Mutating a minibinder against a Barstar family protein

The target is a Barstar family protein from Deinococcus, or possibly one domain of it.

Target sequence: MMDFPHTDELPSGLQPAPAEPRLWAAGARLMFRELELQHVQDKDDLMQALGRDLTLPPHFGHNWDALYDVLSDPATARPEAIHLCHLEAFRTAHPKLAADLLDVLLDAQSERARSGVGLWLLT

Starting minibinder: VSERFRFLVAESEEEFGELIEEILRYLYEHYPESEEEAREELERLYERYLEAVEEAIQRGDQELFEKLYEEFLDLLMQLFDRFKEKYERRRRRR

This is the structural model for those sequences.
Amino acid sequence: MMDFPHTDELPSGLQPAPAEPRLWAAGARLMFRELELQHVQDKDDLMQALGRDLTLPPHFGHNWDALYDVLSDPATARPEAIHLCHLEAFRTAHPKLAADLLDVLLDAQSERARSGVGLWLLT
Amino acid sequence: VSERFRFLVAESEEEFGELIEEILRYLYEHYPESEEEAREELERLYERYLEAVEEAIQRGDQELFEKLYEEFLDLLMQLFDRFKEKYERRRRRR
Repeated sequence: MMDFPHTDELPSGLQPAPAEPRLWAAGARLMFRELELQHVQDKDDLMQALGRDLTLPPHFGHNWDALYDVLSDPATARPEAIHLCHLEAFRTAHPKLAADLLDVLLDAQSERARSGVGLWLLT
Repeated sequence: VSERFRFLVAESEEEFGELIEEILRYLYEHYPESEEEAREELERLYERYLEAVEEAIQRGDQELFEKLYEEFLDLLMQLFDRFKEKYERRRRRR
């Protein structure tokens, strides 16, 4: 049975993806994106995947500060879930790159929690 | 209309298209007799969304777009719930 979140608190940290994450997010009235990490081999691959999979603006700067700015921008932020597909394999293959990515995602999540617009990170 | 606004609208159109296909996959697996009927209704609803958000683009009205997005998501999930209830009731009676 699919239960939708009722939350008085916005999310902090990574959480396990439910069996049907897109339906889960829709039931919770969250915008839903999937970031596919399976074929990412370096930072350039990762920035291309982020731009494509998260539908980032075409002038998005391919750097960590620009990523943080886009994800935490209060003018465009919405309640949103991002499913990090194949994250554990990615962390094993590219530990430094994965750590940098997660630092930015978790920082953006923390800022959105402070401003009242949740970011769910599903693994 | 700003570049960012156009990308938000395109993003929503892709998101809802993918959600509708996932709903139809769920209905096919659990209530296979329902899938064709549900597809017709969900596709009609999606076409109405596309038309409505085009008006928001033409007016440059991001607030209208945000309301349309929330209303469509709510309608879509309500419709999904109604399909599940309708077809689950039919299945039990058999």

All structures and binding effects described here were computed, and none was measured.

Candidate 1. Once Leu19Ala and Glu66Arg were in the sequence, predicted affinity was lower, and the starting binder remained the working design. Leu19, in the binder's first helix, had rested against the target's Arg22, Leu23 and Ala26, while Glu66, in the third helix, had grazed target Arg78. The variant could not be placed reliably. Alanine may have left a gap and arginine may have repelled Arg78, but the effects were not separated.

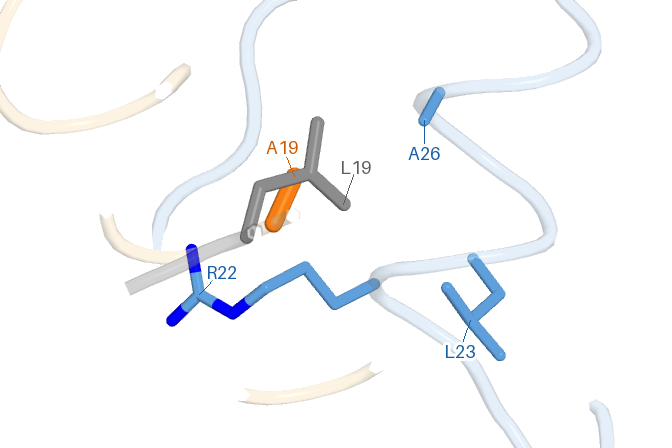
Leu19Ala, with the old side chain in gray, the new one in orange and the target's Arg22, Leu23 and Ala26 in blue. The close-ups each come from a single predicted structure, whose polar contacts are dashed; some don't hold up in repeat predictions, and the text doesn't count them.

Candidate 2. Under the Asp81Lys variant, the modelled interaction with the target was disfavoured, and the mutation was dropped. Asp81, in the binder's third helix, had made no lasting contact, and the variant had no dependable bound structure. The contacts did not explain this result.

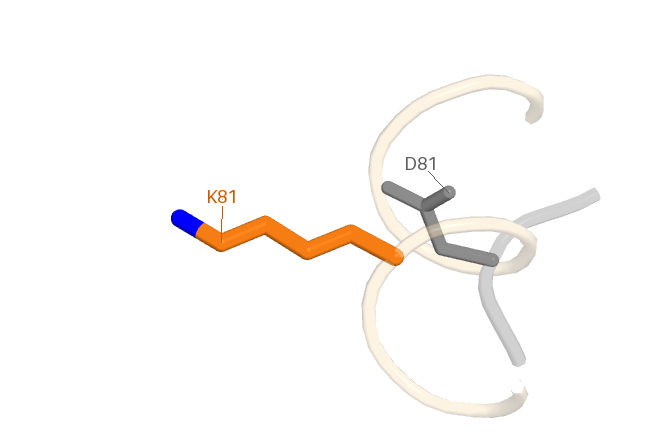
Asp81Lys, with no target residue near enough to be drawn.

Candidate 3. Put simply, Phe7His was predicted to make the binder stick about as tightly as before, and it was not adopted. Both rings, near the start of the first helix, only brushed target Thr55, which probably left little to gain or lose.

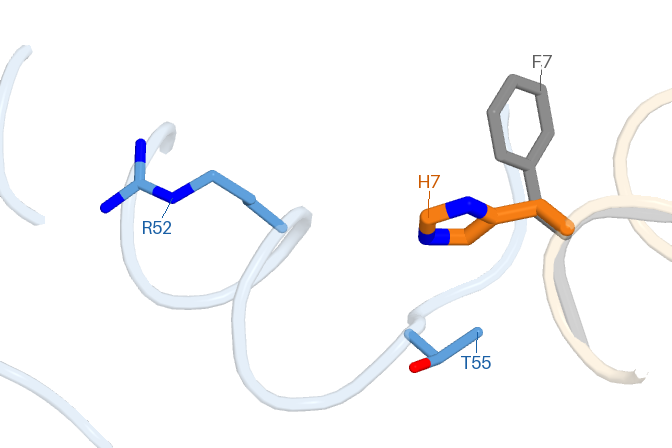
Phe7His near target Arg52 and Thr55, with the old binder laid onto the new pose.

Candidate 4. When Glu3Ile was introduced, the computed verdict for binding was impairment, so Glu3 stayed. This first-helix glutamate had no consistent partner on the target, yet the isoleucine variant could not be positioned with confidence. No lost contact accounted for the decline.

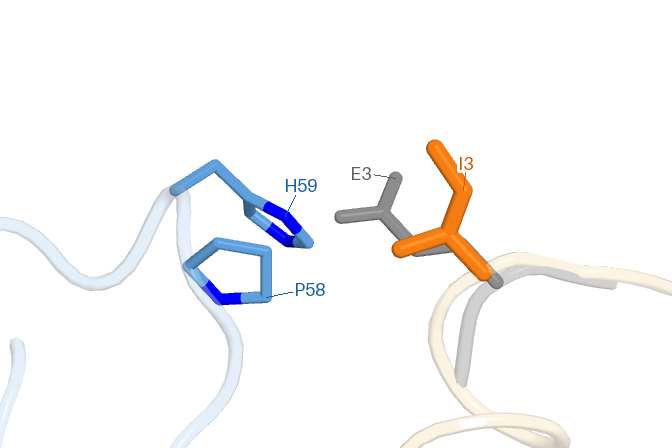
Glu3Ile near target Pro58 and His59, with the variant laid onto the earlier design's pose.

Candidate 5. Computationally, the binder carrying Glu3Ser and Met77Asn bound less favourably than the working design, and both mutations were discarded. Met77, in the third helix, had lain against target Ala26 and Arg29. The variant's placement was uncertain. A short, polar asparagine might not replace methionine's nonpolar surface, although changing Glu3 alone had already proved costly.

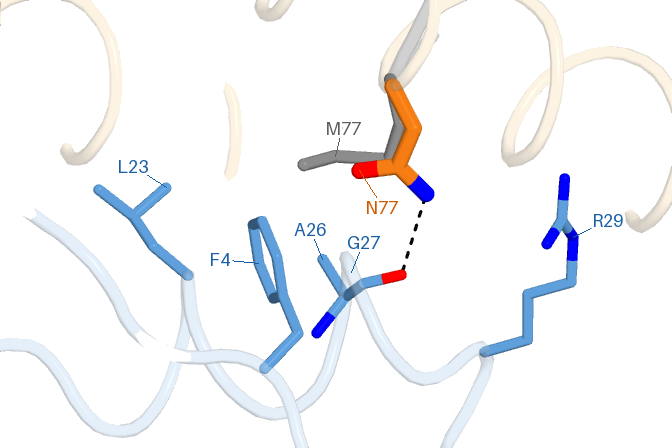
Met77Asn, shown with target Phe4, Leu23, Ala26, Gly27 and Arg29.

Candidate 6. With Glu15Met and Leu73Val in the sequence, affinity was predicted to fall, and neither was kept. The binder's Glu15 had skimmed target Arg22, Phe32 and Arg33, and its Leu73 had pressed against Ala26 and Arg29. No trustworthy bound structure emerged. Losing a polar group near two arginines could have mattered, as could valine's shorter reach.

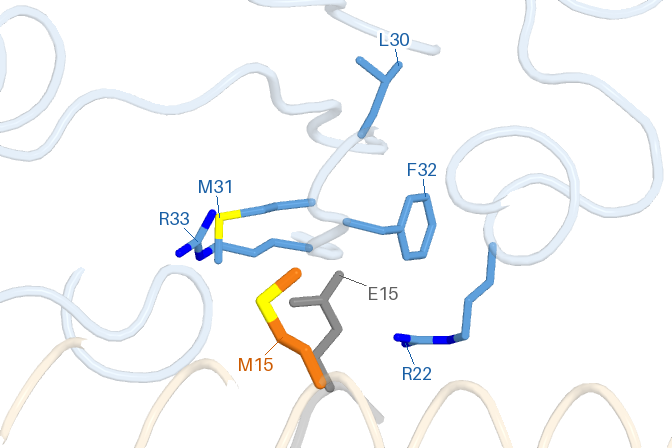
Glu15Met, shown with target Arg22, Leu30, Met31, Phe32 and Arg33.

Candidate 7. Under Phe7Trp and Glu11Asp, the predicted interaction was favoured, and this variant became the working design. Where Phe7 had only brushed target Thr55, the larger tryptophan lay against Thr55 and Pro58. Asp11 kept the glutamate's packing against Thr55, and added a hydrogen bond to it and a salt bridge with target Arg33. Either the broader ring or the repositioned acid could have supplied the gain.

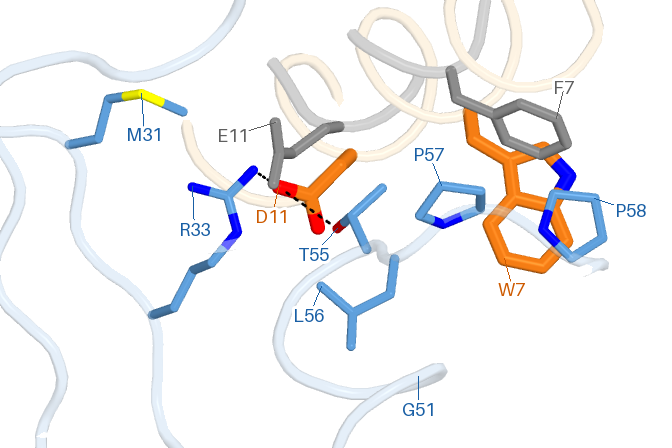
Phe7Trp and Glu11Asp, among target residues including Arg33, Thr55 and Pro58.

Candidate 8. In short, Leu8Ala with Met77Tyr was predicted to make the binder stick far less tightly, and the pair was rejected. The binder's Leu8 had lightly touched target Arg33 and Thr55, while Met77 had covered Ala26 and Arg29. The variant found no reliable placement. A rigid tyrosine might have fitted poorly where flexible methionine had sat, but trimming Leu8 could also have contributed.

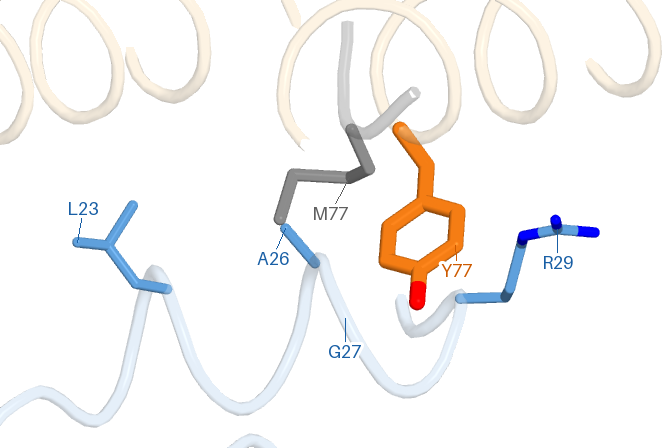
Met77Tyr, shown with target Leu23, Ala26, Gly27 and Arg29.

Candidate 9. When Leu73Thr was introduced, the modelled verdict was weaker binding, so leucine was retained. Threonine only grazed target Ala26 and lost the contact with Arg29, suggesting that it was too short or too polar. Elsewhere, the binder's Glu15 exchanged a hydrogen bond to the target's Phe32 backbone for a salt bridge with Arg22. Binder Ile23 met target Leu23, while Trp7 lost its packing against Thr55.

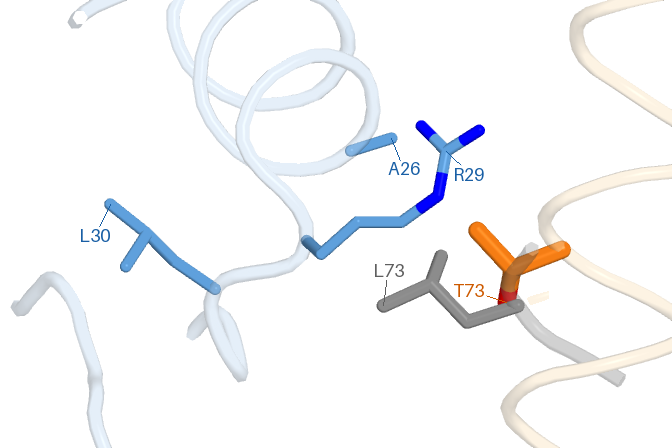
Leu73Thr, shown with target Ala26, Arg29 and Leu30.

Candidate 10. Computationally, the binder carrying Leu73Lys bound far less favourably than the working design and was set aside. Leucine had offered a nonpolar surface to target Ala26 and the carbon chain of Arg29. The lysine variant could not be placed with confidence, plausibly because it brought a positive charge into that patch, beside an arginine.

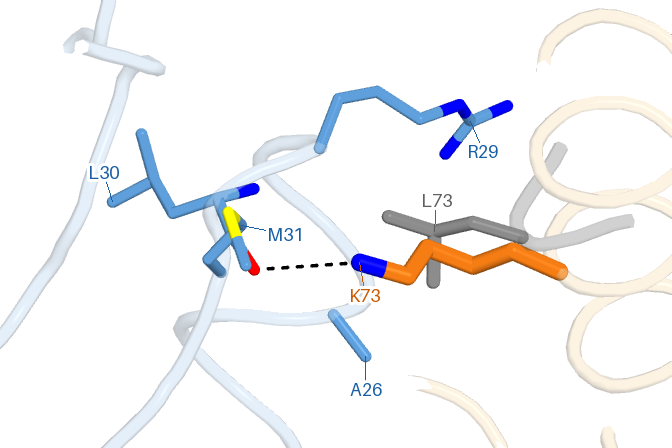
Leu73Lys, shown with target Ala26, Arg29, Leu30 and Met31.

Candidate 11. Once Glu70Asp was in the sequence, predicted affinity was higher, and the mutation joined the working design. Glu70, in the third helix, had held no regular contact, whereas aspartate formed a salt bridge with target Arg78. The charge was unchanged, so the shorter side chain probably presented it in a better position.

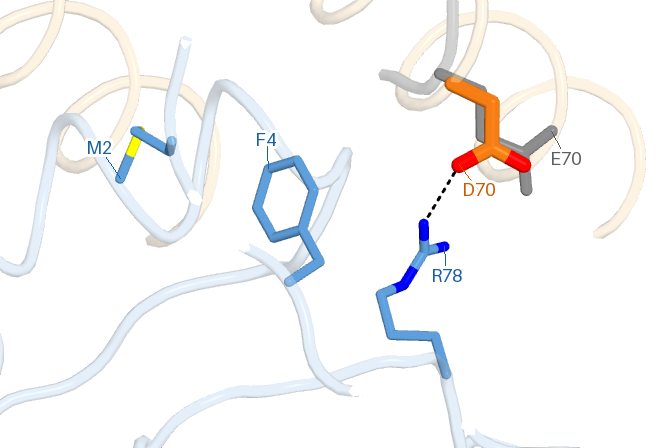
Glu70Asp, shown with target Met2, Phe4 and Arg78.

Candidate 12. Under the Glu15Asn variant, the computed interaction was favoured, and the mutation was carried forward. Glu15 had made a salt bridge with target Arg33 and a hydrogen bond to the Phe32 backbone. Asparagine instead hydrogen-bonded to Arg22. The binder's Arg4 gained a hydrogen bond to the Thr55 backbone, and its Leu19 and Met77 gained packing against target Leu23. Meanwhile, Asp11 lost its hydrogen bond to Thr55 and Glu22 its contact with Leu23. The benefit may have come from this wider resettling.

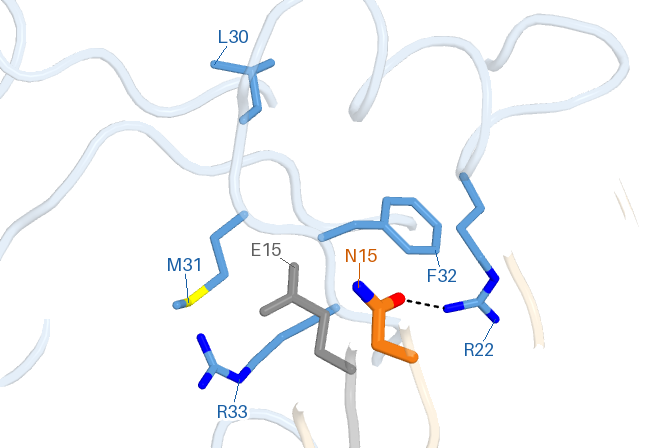
Glu15Asn, shown with target Arg22, Leu30, Met31, Phe32 and Arg33.

Candidate 13. Put simply, Glu40Arg and Leu79Ala were expected to leave the binder sticking much as before, and the working design stood. These positions, in the second and third helices, did not engage the target before or after mutation, which was consistent with the neutral result.

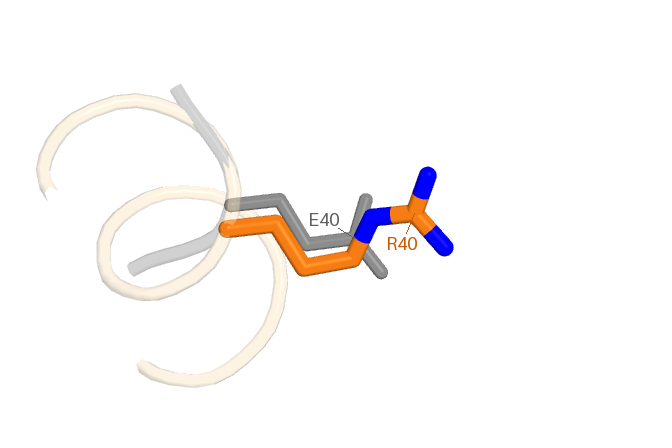
Glu40Arg, with no target residue within drawing range.

Candidate 14. When Trp7His and Glu18Lys were introduced, the predicted verdict was improvement, and both entered the working design. Trp7 had by then been resting against target Arg52 and Thr55. Histidine kept both contacts and added a hydrogen bond to the Arg52 backbone. Lys18, also in the first helix, lay against target Arg22 as glutamate had, but brought like charges together. The new hydrogen bond was a plausible benefit, though it was not isolated, and histidine had made little difference in the starting binder.

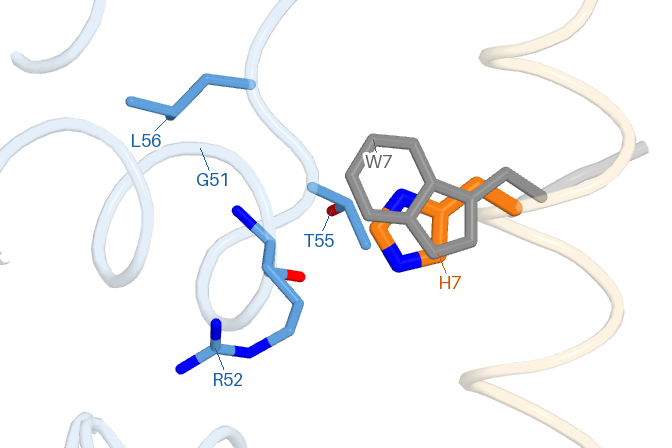
Trp7His, shown with target Gly51, Arg52, Thr55 and Leu56.

Candidate 15. Computationally, the binder carrying Ser12Phe and Leu73Asn compared very poorly with the working design and was abandoned. Position 12, in the first helix, stayed clear of the target. Asn73 touched target Ala26 and hydrogen-bonded to its backbone, but gave up leucine's contact with Arg29. The binder's Arg4 also lost its hold on Thr55 and Pro57, and Leu8 came away from Thr55. The outcome fitted a preference for leucine at 73, although Phe12 may have shared the cost.

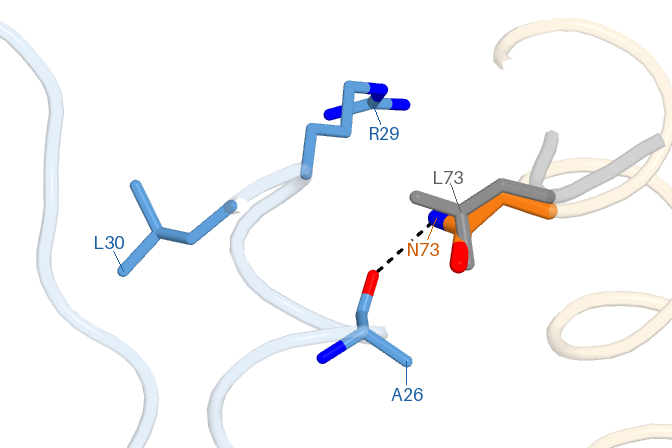
Leu73Asn, shown with target Ala26, Arg29 and Leu30.

Candidate 16. With Ser12Phe and Gly17Arg in the sequence, modelled affinity was lower, and neither was adopted. Unlike serine, Phe12 here reached target Met31 and Arg78, while position 17, also in the first helix, remained out of contact. The binder's Asp11 regained its hydrogen bond to Thr55, Asn15 met Met31, and Glu22 returned to target Leu23. These added contacts left the decline unexplained.

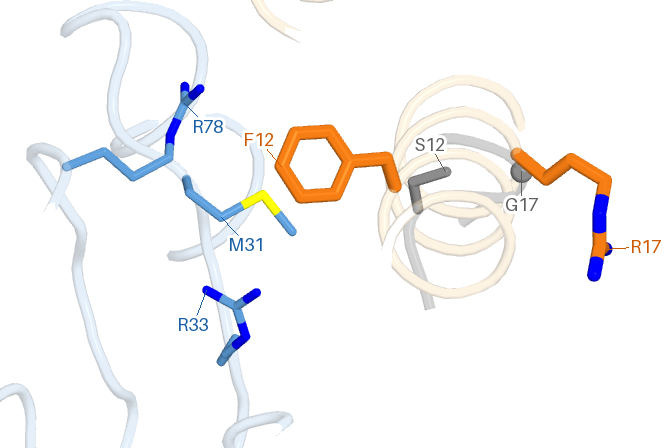
Ser12Phe and Gly17Arg, shown with target Met31, Arg33 and Arg78.

Candidate 17. Under Glu66Met and Phe80Tyr, the predicted interaction was essentially unaffected, so the working design was retained. Met66 settled against target Met31 and Arg78, where glutamate had only grazed Arg78. Tyr80, in the third helix, lay on target Leu23 just as phenylalanine had. The binder's Met77 gained contact with Gly27 while Leu8 lost Thr55, so small gains and losses may have cancelled.

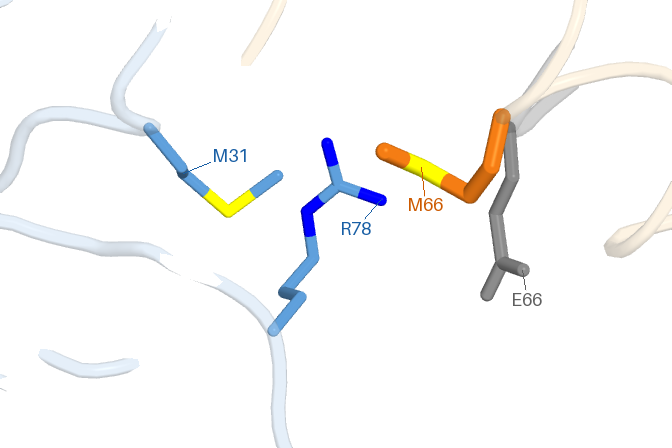
Glu66Met, shown with target Met31 and Arg78.

The best design overall was candidate 14, which differed from the start by Phe7His, Glu11Asp, Glu15Asn, Glu18Lys and Glu70Asp. It was predicted to bind far better than the starting binder, and its interface was modelled with confidence.

Final sequence: VSERFRHLVADSEENFGKLIEEILRYLYEHYPESEEEAREELERLYERYLEAVEEAIQRGDQELFEKLYDEFLDLLMQLFDRFKEKYERRRRRR

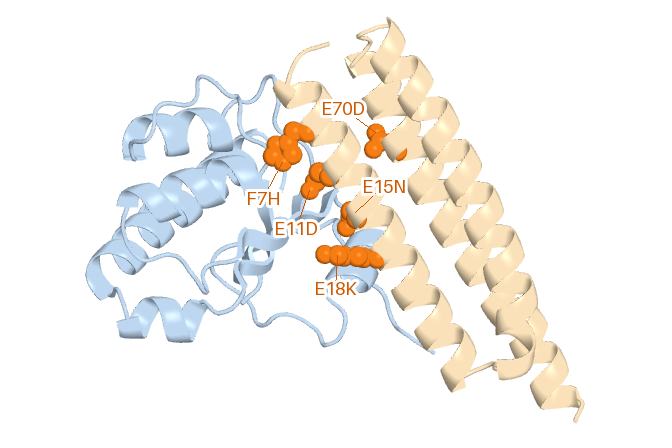
The final complex, with the target in pale blue, the binder in pale orange and the side chains that differ from the start as orange spheres.

For this target, the predictions favoured a nonpolar centre on the binder's first and third helices. Leu19, Ile23, Leu73, Met77 and Phe80 together covered target Arg22, Leu23, Ala26 and Arg29, with Tyr69 against Met31. Leucine at 73 had the clearest support, since threonine and lysine each lowered predicted binding on their own. The evidence for Leu19 and Met77 came from paired mutations, and position 80 appeared to accept either phenylalanine or tyrosine.

Around that centre, the predictions favoured well-placed polar side chains facing the target's arginines. The binder's Asp11 paired with Arg33, Glu22 with Arg22 and Asp74 with Arg29, while neutral Asn15 hydrogen-bonded to Arg22. Aspartate was also preferred at 70, although its bridge to Arg78 was not among the final model's contacts. Near the start of the first helix, Arg4 and His7 hydrogen-bonded to the target backbone at Thr55 and Arg52, respectively, and Leu8 rested on Thr55. Lys18 was accommodated beside Arg22, but was never tested alone.

The predictions argued against polar or charged residues at binder position 73 and, less firmly, against shrinking Leu19, replacing Met77 or placing phenylalanine at 12. They also favoured leaving Glu3 and Asp81 alone, even though neither had a steady partner on the target in the starting design.